Student: The target is Protein FMP52, mitochondrial, from Phaffomycetaceae, with this sequence: MTAFIVGSSGLVGNYILKHAPEYYSNVVSLSRSKPDNSENDQITTILEKNSDEWTKQIDNFQLKEDNTAFFSGLGTTKAAAGGIENQRLIDYDLNLNLAKAAKAKGFKKYILISSYGASKDSKFPYLKMKGELEDAVKDLGFESTIILQPGVLLGDRKISKGFGNNLMVSLTSWSTGTPFSKYLFNPIHGEDVAKAALKLAQKETSEKVVVVGGSELYDIARS

The starting minibinder is: DEMSLDNAKRVADWFDDRADSLKEGNGNGNFKDEADRKMYEGLRKAVSISRAEVKRLAKKAAQ

Predicted structure:
Amino acid sequence: MTAFIVGSSGLVGNYILKHAPEYYSNVVSLSRSKPDNSENDQITTILEKNSDEWTKQIDNFQLKEDNTAFFSGLGTTKAAAGGIENQRLIDYDLNLNLAKAAKAKGFKKYILISSYGASKDSKFPYLKMKGELEDAVKDLGFESTIILQPGVLLGDRKISKGFGNNLMVSLTSWSTGTPFSKYLFNPIHGEDVAKAALKLAQKETSEKVVVVGGSELYDIARS
Amino acid sequence: DEMSLDNAKRVADWFDDRADSLKEGNGNGNFKDEADRKMYEGLRKAVSISRAEVKRLAKKAAQ
């Protein structure tokens, strides 16, 4: 069983890397630099500073197993400072090109960490871009496509219930008639998202596409 | 219990990024849709609340 991971230096992607050896005998990480949690005999790290060469790394990878999964934790908010158009060229184009390379290589399962509210119809260009990426990877036709849509990603499990309630009251006072506010602030620990991604990838299902968000991610992470 | 400083920063950044995205999608602040303008104002208020909490927690951690 082989797991191939991109975005392994990000919050969720690094937790996927950390826990992947519990599920996969062969774990491969492709990143610009050595990620945290990569010191494990089951983990092979491919270091490539030039992201333009990442598809070539996938093309040259020898995939010899039947139970294979490609995990993408790529997706950063830092590109927002460069504008949505720059973010799309970097994160959307790279992410989709890697998914295409994974499909052509013969990976059976594709797992994407997306975002709550991702939709091609979103009023937020960032969420529209995420929705368009989701649709594009669904069209690639993997045997199994798994999309996780977490809310606010937390780095640890400490969160104030009172502070969260104050934020929800503020958001509700200006929001009318849209259900997005119900899920807008549904924080989740990045490790729980990673555990849910790995557990979903183990399931044998007749559904070719699975999209999971909200409280279901917590339930799956702890199952 | 109190939110960690790291998580408070992540929450504030999340709202800030969403506000910036909506503004960019509306001609960098030239809102023509009143619903989008109201949503942006709400997101800015959430940023303000969140940044105040970050400052409070940072000050407490320095004591």
């Amino acid at each position: 069983m082989t797991a191939f991971i991109v975005g392994s230096s990000g919050l969720v992607g690094n937790y996927i890397l950390k826990h992947a050896p519990e599920y996969y005998s062969n774990v491969v990480s492709l990143s610009r630099s050595k990620p945290d949690n990569s010191e494990n005999d089951q983990i092979t790290t491919i270091l490539e500073k030039n992201s333009d060469e990442w598809t070539k790394q996938i093309d040259n990878f020898q995939l010899k197993e039947d139970n294979t999964a490609f995990f993408s934790g790529l997706g950063t908010t830092k590109a927002a400072a460069g504008g949505i158009e720059n973010q799309r060229l970097i994160d959307y184009d790279l992410n989709l090109n890697l998914a295409k390379a994974a499909k052509a290589k013969g990976f059976k399962k594709y797992i994407l960490i997306s975002s709550y509210g991702a939709s091609k119809d979103s009023k937020f260009p960032y969420l529209k871009m995420k929705g368009e990426l989701e649709d594009a990877v669904k069209d690639l036709g993997f045997e199994s496509t798994i999309i996780l849509q977490p809310g606010v990603l937390l780095g640890d499990r400490k969160i104030s219930k009172g502070f969260g309630n104050n934020l929800m009251v503020s958001l509700t006072s200006w929001s009318t008639g849209t259900p997005f506010s119900k899920y807008l602030f549904n924080p989740i620990h990045g490790e729980d998202v990673a555990k849910a991604a790995l557990k979903l990838a183990q399931k044998e299902t007749s559904e070719k596409v699975v999209v999971v968000g909200g409280s279901e991610l917590y339930d799956i992470a702890r199952s | 219990d109190e939110m960690s400083l790291d998580n408070a920063k992540r929450v504030a950044d999340w709202f800030d990024d969403r506000a910036d995205s909506l503004k960019e999608g509306n001609g960098n602040g030239n809102f023509k849709d009143e619903a989008d303008r109201k949503m942006y104002e709400g997101l800015r208020k959430a940023v303000s609340i969140s940044r105040a909490e970050v400052k409070r927690l940072a000050k407490k951690a320095a004591q």

Tutor: Every structure and change in binding we discuss is a computational prediction, not an observation.

Student: What does S4N+R10P do to the starting binder?

Tutor: It ranks far lower, with no reliable binding pose. Binder S4, in the opening loop, had hydrogen-bonded to target D156, and R10, in helix 1, lay against target L154 and G155. Proline probably disrupts that helix, though the two mutations cannot be separated here.

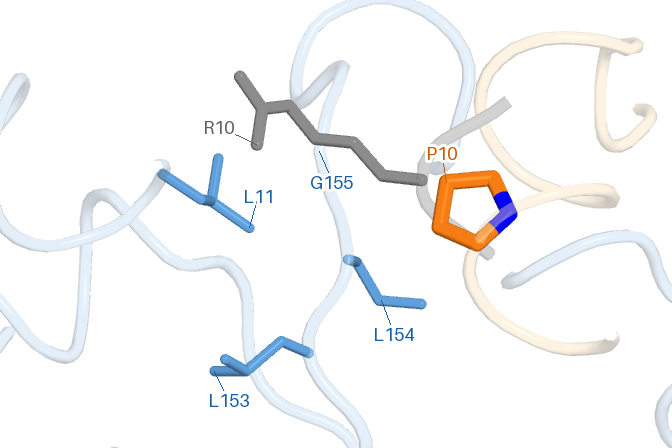
R10P near target L11, L153, L154 and G155, with the old side chain gray, the new one orange and target residues blue. Dashes in these pictures mark polar contacts in a single prediction; a bond that most other predictions lack is treated as absent in the text.

Student: How about D17E, further along helix 1?

Tutor: That design ranks worse. Aspartate only grazes target T77, while the longer glutamate rests against it. Elsewhere, binder L22 loses target K123, and binder D6 leaves the like-charged target D156. These mixed changes don't clearly explain the drop.

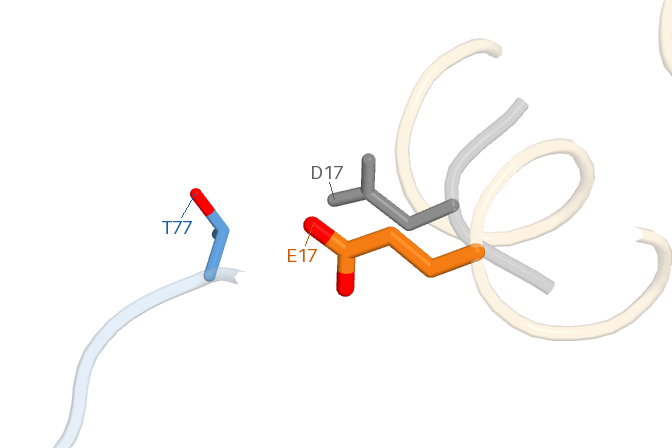
D17E beside target T77.

Student: And D17I+E53M?

Tutor: It is far inferior by the score, and its placement on the target is uncertain. Both mutations trade an acid for a hydrophobic side chain. D17 hardly reached the target and E53, in helix 2, had no consistent partner, so the old contacts offer little explanation.

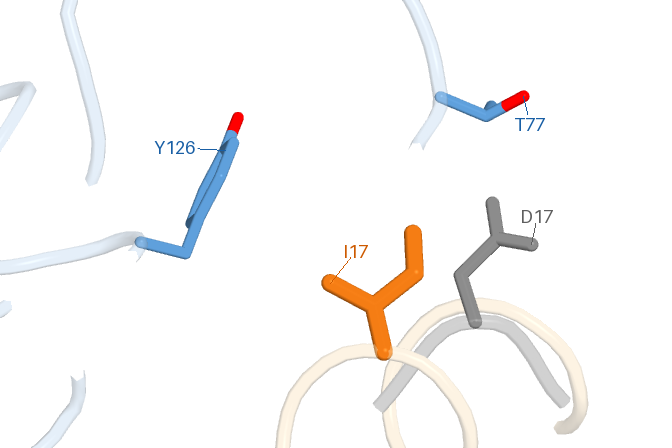
D17I with target T77 and Y126.

Student: What happens with V11E+L22N, both in helix 1?

Tutor: The design ranks lower, and the binder shifts. V11 sat against target L167, whereas glutamate merely skims it and nearby residues. N22 keeps target F124 but loses K123. Despite new contacts, including binder D13 with target T77 and A79, the S4 bond to target D156 goes. Putting polar groups against hydrophobic surfaces may be costly at either position.

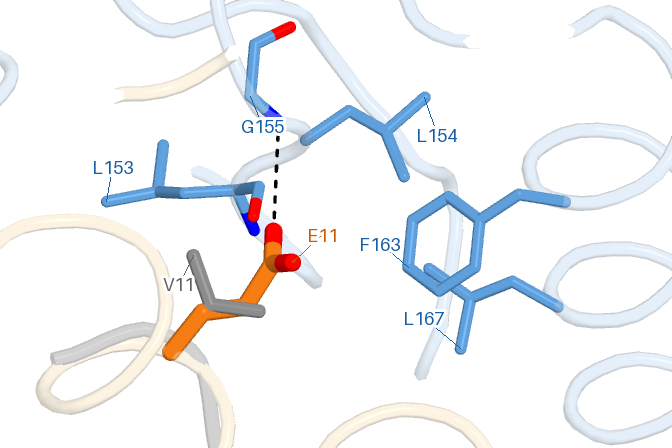
V11E near target L153, L154, G155, F163 and L167, with the old binder overlaid on the new pose.

Student: What about W14L?

Tutor: It ranks far worse, and no dependable pose emerges. The tryptophan in helix 1 lay against target V152 and L184. Leucine is also hydrophobic, but probably too small to replace the broad ring.

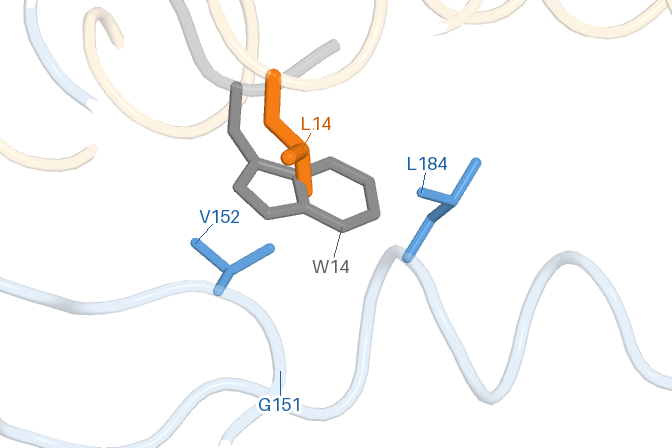
W14L with target G151, V152 and L184.

Student: How does L22E fare?

Tutor: By the score, it is much inferior. Leucine nestled against target K123 and F124, but glutamate only brushes F124 and P125, and binder R18 loses F124 too. New contacts with target K78 and F180 don't compensate. Even with a lysine nearby, this spot seems to favor nonpolar surface over negative charge.

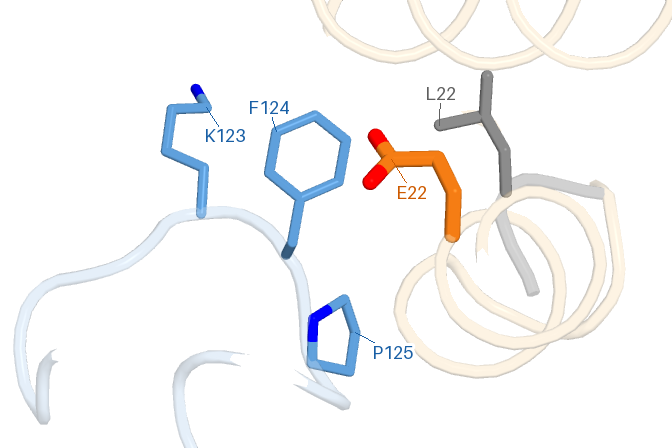
L22E beside target K123, F124 and P125.

Student: What comes of R10K?

Tutor: A far lower rank, with no trustworthy pose. Lysine keeps the positive charge, so charge alone seems insufficient. Arginine's length and flat guanidinium group may be what fits against target L154 and G155.

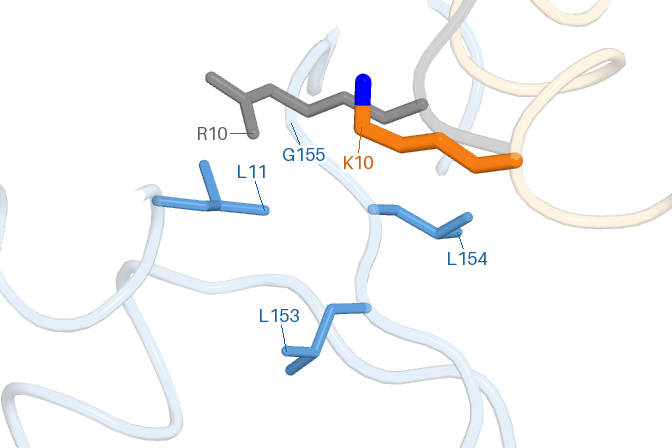
R10K with target L11, L153, L154 and G155.

Student: And E2I+R18W?

Tutor: This design ranks much worse and cannot be placed with confidence. Binder E2, in the opening loop, only grazed target K158 and S160. R18, in helix 1, hydrogen-bonded to target S115 and lay against F124 and L127. A rigid tryptophan might fit poorly there, but neither mutation is isolated.

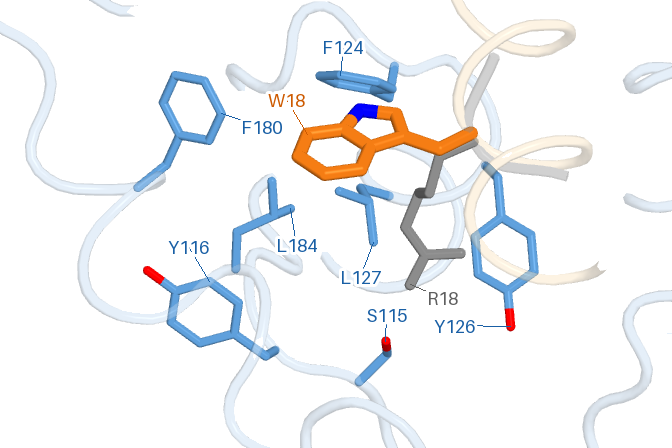
R18W among target S115, Y116, F124, Y126, L127, F180 and L184, with the variant overlaid on the earlier pose.

Student: What does S21D do in helix 1?

Tutor: It ranks higher and replaces the start as the working design. Serine touched target F124 and hydrogen-bonded to the Y126 backbone. Aspartate keeps both and adds packing against P125 and Y126. Binder D20 and E24 also gain salt bridges to target K78, although R18 loses F124. A short carboxylate is a good hydrogen-bond acceptor, and its fit here may settle this end of the helix.

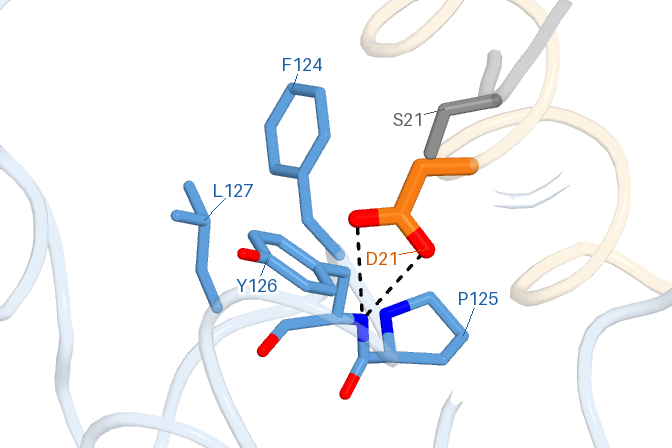
S21D with target F124, P125, Y126 and L127.

Student: With D21 in place, what about L43M?

Tutor: It ranks about the same, so L43 stays. In helix 2, both side chains lie against target F124 and F180. These aromatic rings apparently accept either hydrophobic partner.

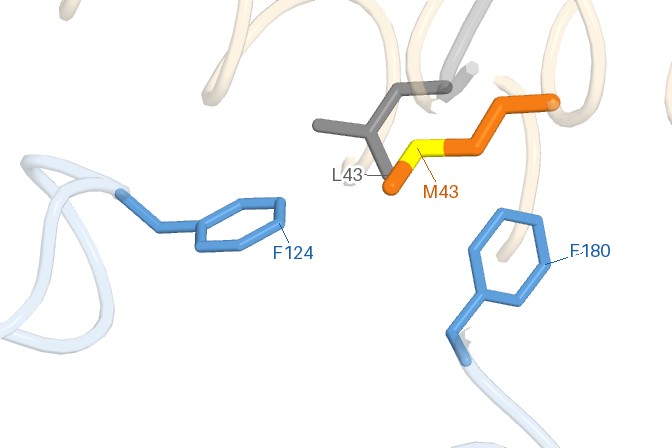
L43M beside target F124 and F180.

Student: How does M3Y+R10Y compare?

Tutor: It ranks far below the working design, and the binder moves. Binder M3 skimmed target S160, while Y3 skims target N14, D36 and D156. Y10 gives up target L154 and G155 for L11 and T77, and binder N7 loses target L154 and its bond to the D156 backbone. The new contacts apparently cannot replace that grip, though the cost can't be pinned on one mutation.

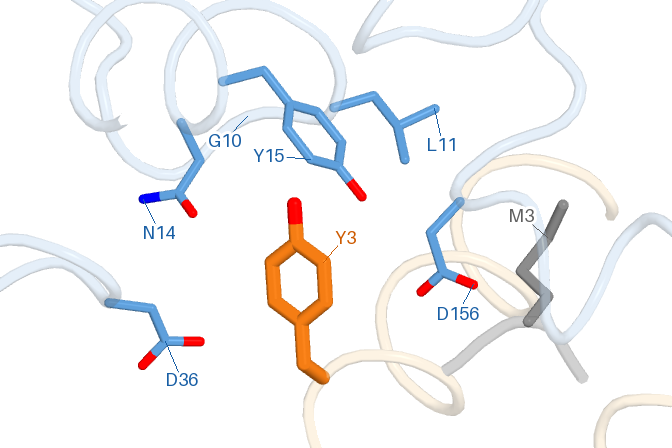
M3Y with target G10, L11, N14, Y15, D36 and D156, with the old binder overlaid on the new pose.

Student: And D21E?

Tutor: It is inferior by the score. Glutamate retains the packing with target F124, P125 and Y126 and the backbone hydrogen bond. Binder R10 loses target G155, but other contacts appear, so the cause is unclear. The extra methylene may make the same fit more strained.

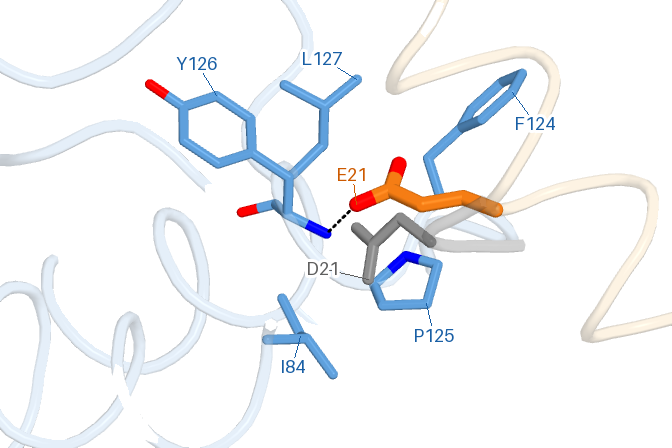
D21E with target I84, F124, P125, Y126 and L127.

Student: What does K45D do in helix 2?

Tutor: The rank is essentially unchanged, and K45 stays. Lysine lay along target W174, which the shorter aspartate hardly reaches. Binder F15, G42 and I49 gain contacts with that tryptophan, perhaps offsetting the loss.

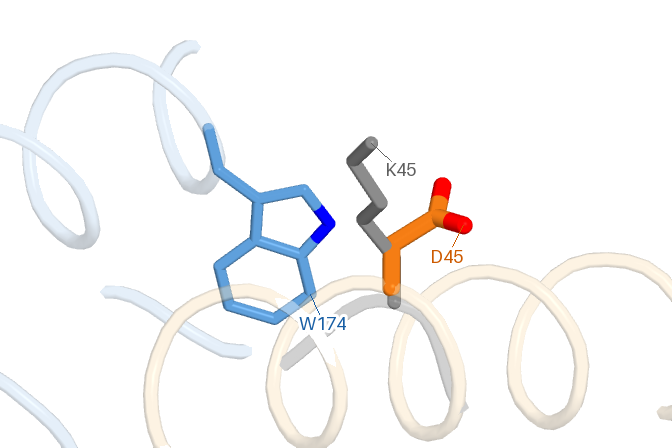
K45D beside target W174.

Student: How about E2R+D21P?

Tutor: That ranks far worse. Binder E2 grazed target I159, and R2 finds no regular partner. P21 keeps only target P125, losing F124 and Y126, and the salt bridge from binder E24 to target K78 disappears. Proline cannot supply aspartate's hydrogen bond and may distort the helix, making it the likelier cause, though this is an inference.

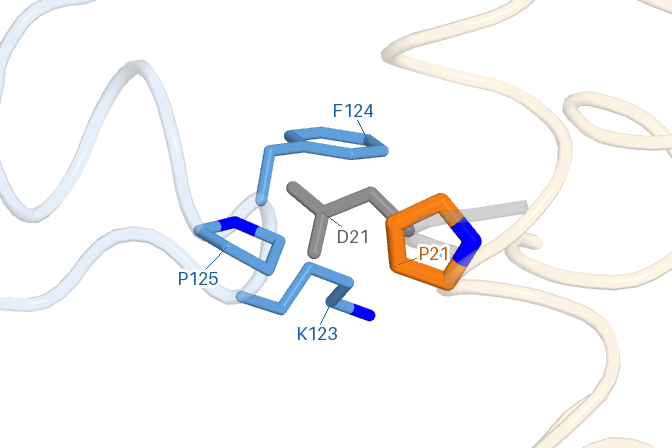
D21P near target K123, F124 and P125, with the old binder overlaid on the new pose.

Student: What happens with D17E+L22Y?

Tutor: It is superior by the score and becomes the working design, retaining D21. Binder D17 had no stable contact, and E17 only brushes target T77. Y22 lies against target K123 and F124, as leucine did, while binder R18 regains F124 and N26 hydrogen-bonds to the K123 backbone. Tyrosine's ring plausibly suits both the phenylalanine and the lysine's carbon chain. D17E alone ranked worse, which points toward L22Y, but that was without D21, and L22Y is never tested alone.

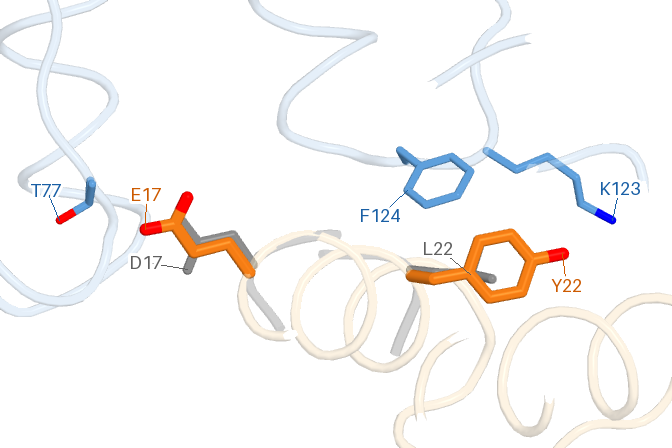
L22Y and D17E with target T77, K123 and F124.

Student: And E2R+R10Y?

Tutor: It ranks much lower, with a displaced binder. Neither residue at binder position 2 holds a steady contact. Y10 rests on target L153 instead of L154 and G155, while binder S4 loses target D156 and N7 loses L154. New contacts with target I159, F163 and L167 don't make up for it. As in the earlier R10Y design, tyrosine may be dislodging the start of helix 1, although it again has a companion mutation.

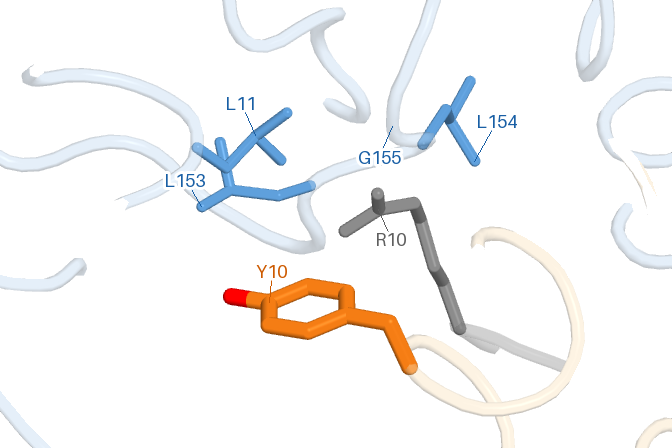
R10Y with target L11, L153, L154 and G155.

Student: Which design is best overall?

Tutor: The one carrying D17E+S21D+L22Y. It ranks far higher than the start, and its predicted interface is confident. Its sequence is: DEMSLDNAKRVADWFDERADDYKEGNGNGNFKDEADRKMYEGLRKAVSISRAEVKRLAKKAAQ

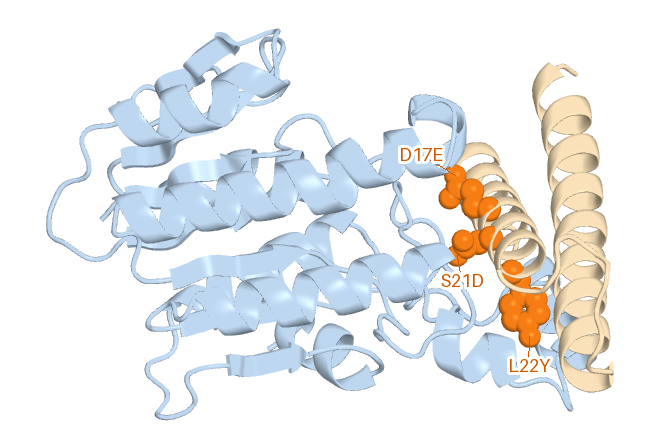
The final complex, with the target pale blue, the binder pale orange and side chains that differ from the start as orange spheres.

Student: So what does this target want from a binder?

Tutor: The predictions favor a binder held at several points along helix 1. At one end, binder S4 and N7 hydrogen-bond to target G155 and D156 between them, and R10 lies against L154 and G155. Arginine is preferred there, even over lysine. In the middle, the large ring of W14 covers target V152 and L184, while F15 meets L171 and F185.

At the other end, binder R18, D21 and Y22 gather around the target stretch from K123 to Y126. Position 21 favors a short hydrogen-bond acceptor, with aspartate ahead of serine and glutamate. Position 22 favors a sizeable nonpolar surface, with tyrosine in the best design. Binder E24 and D36 add salt bridges to target K78 and K123, respectively.

Helix 2 looks more tolerant where single mutations probe it. Binder position 43 takes leucine or methionine against target F124 and F180, and position 45 takes either charge beside target W174.

The predictions disfavor replacing binder R10, shrinking W14 and putting glutamate at position 22. Less certainly, because the mutations come in pairs, they argue against proline in helix 1, an acid at 11, isoleucine at 17, tryptophan at 18 and asparagine at 22.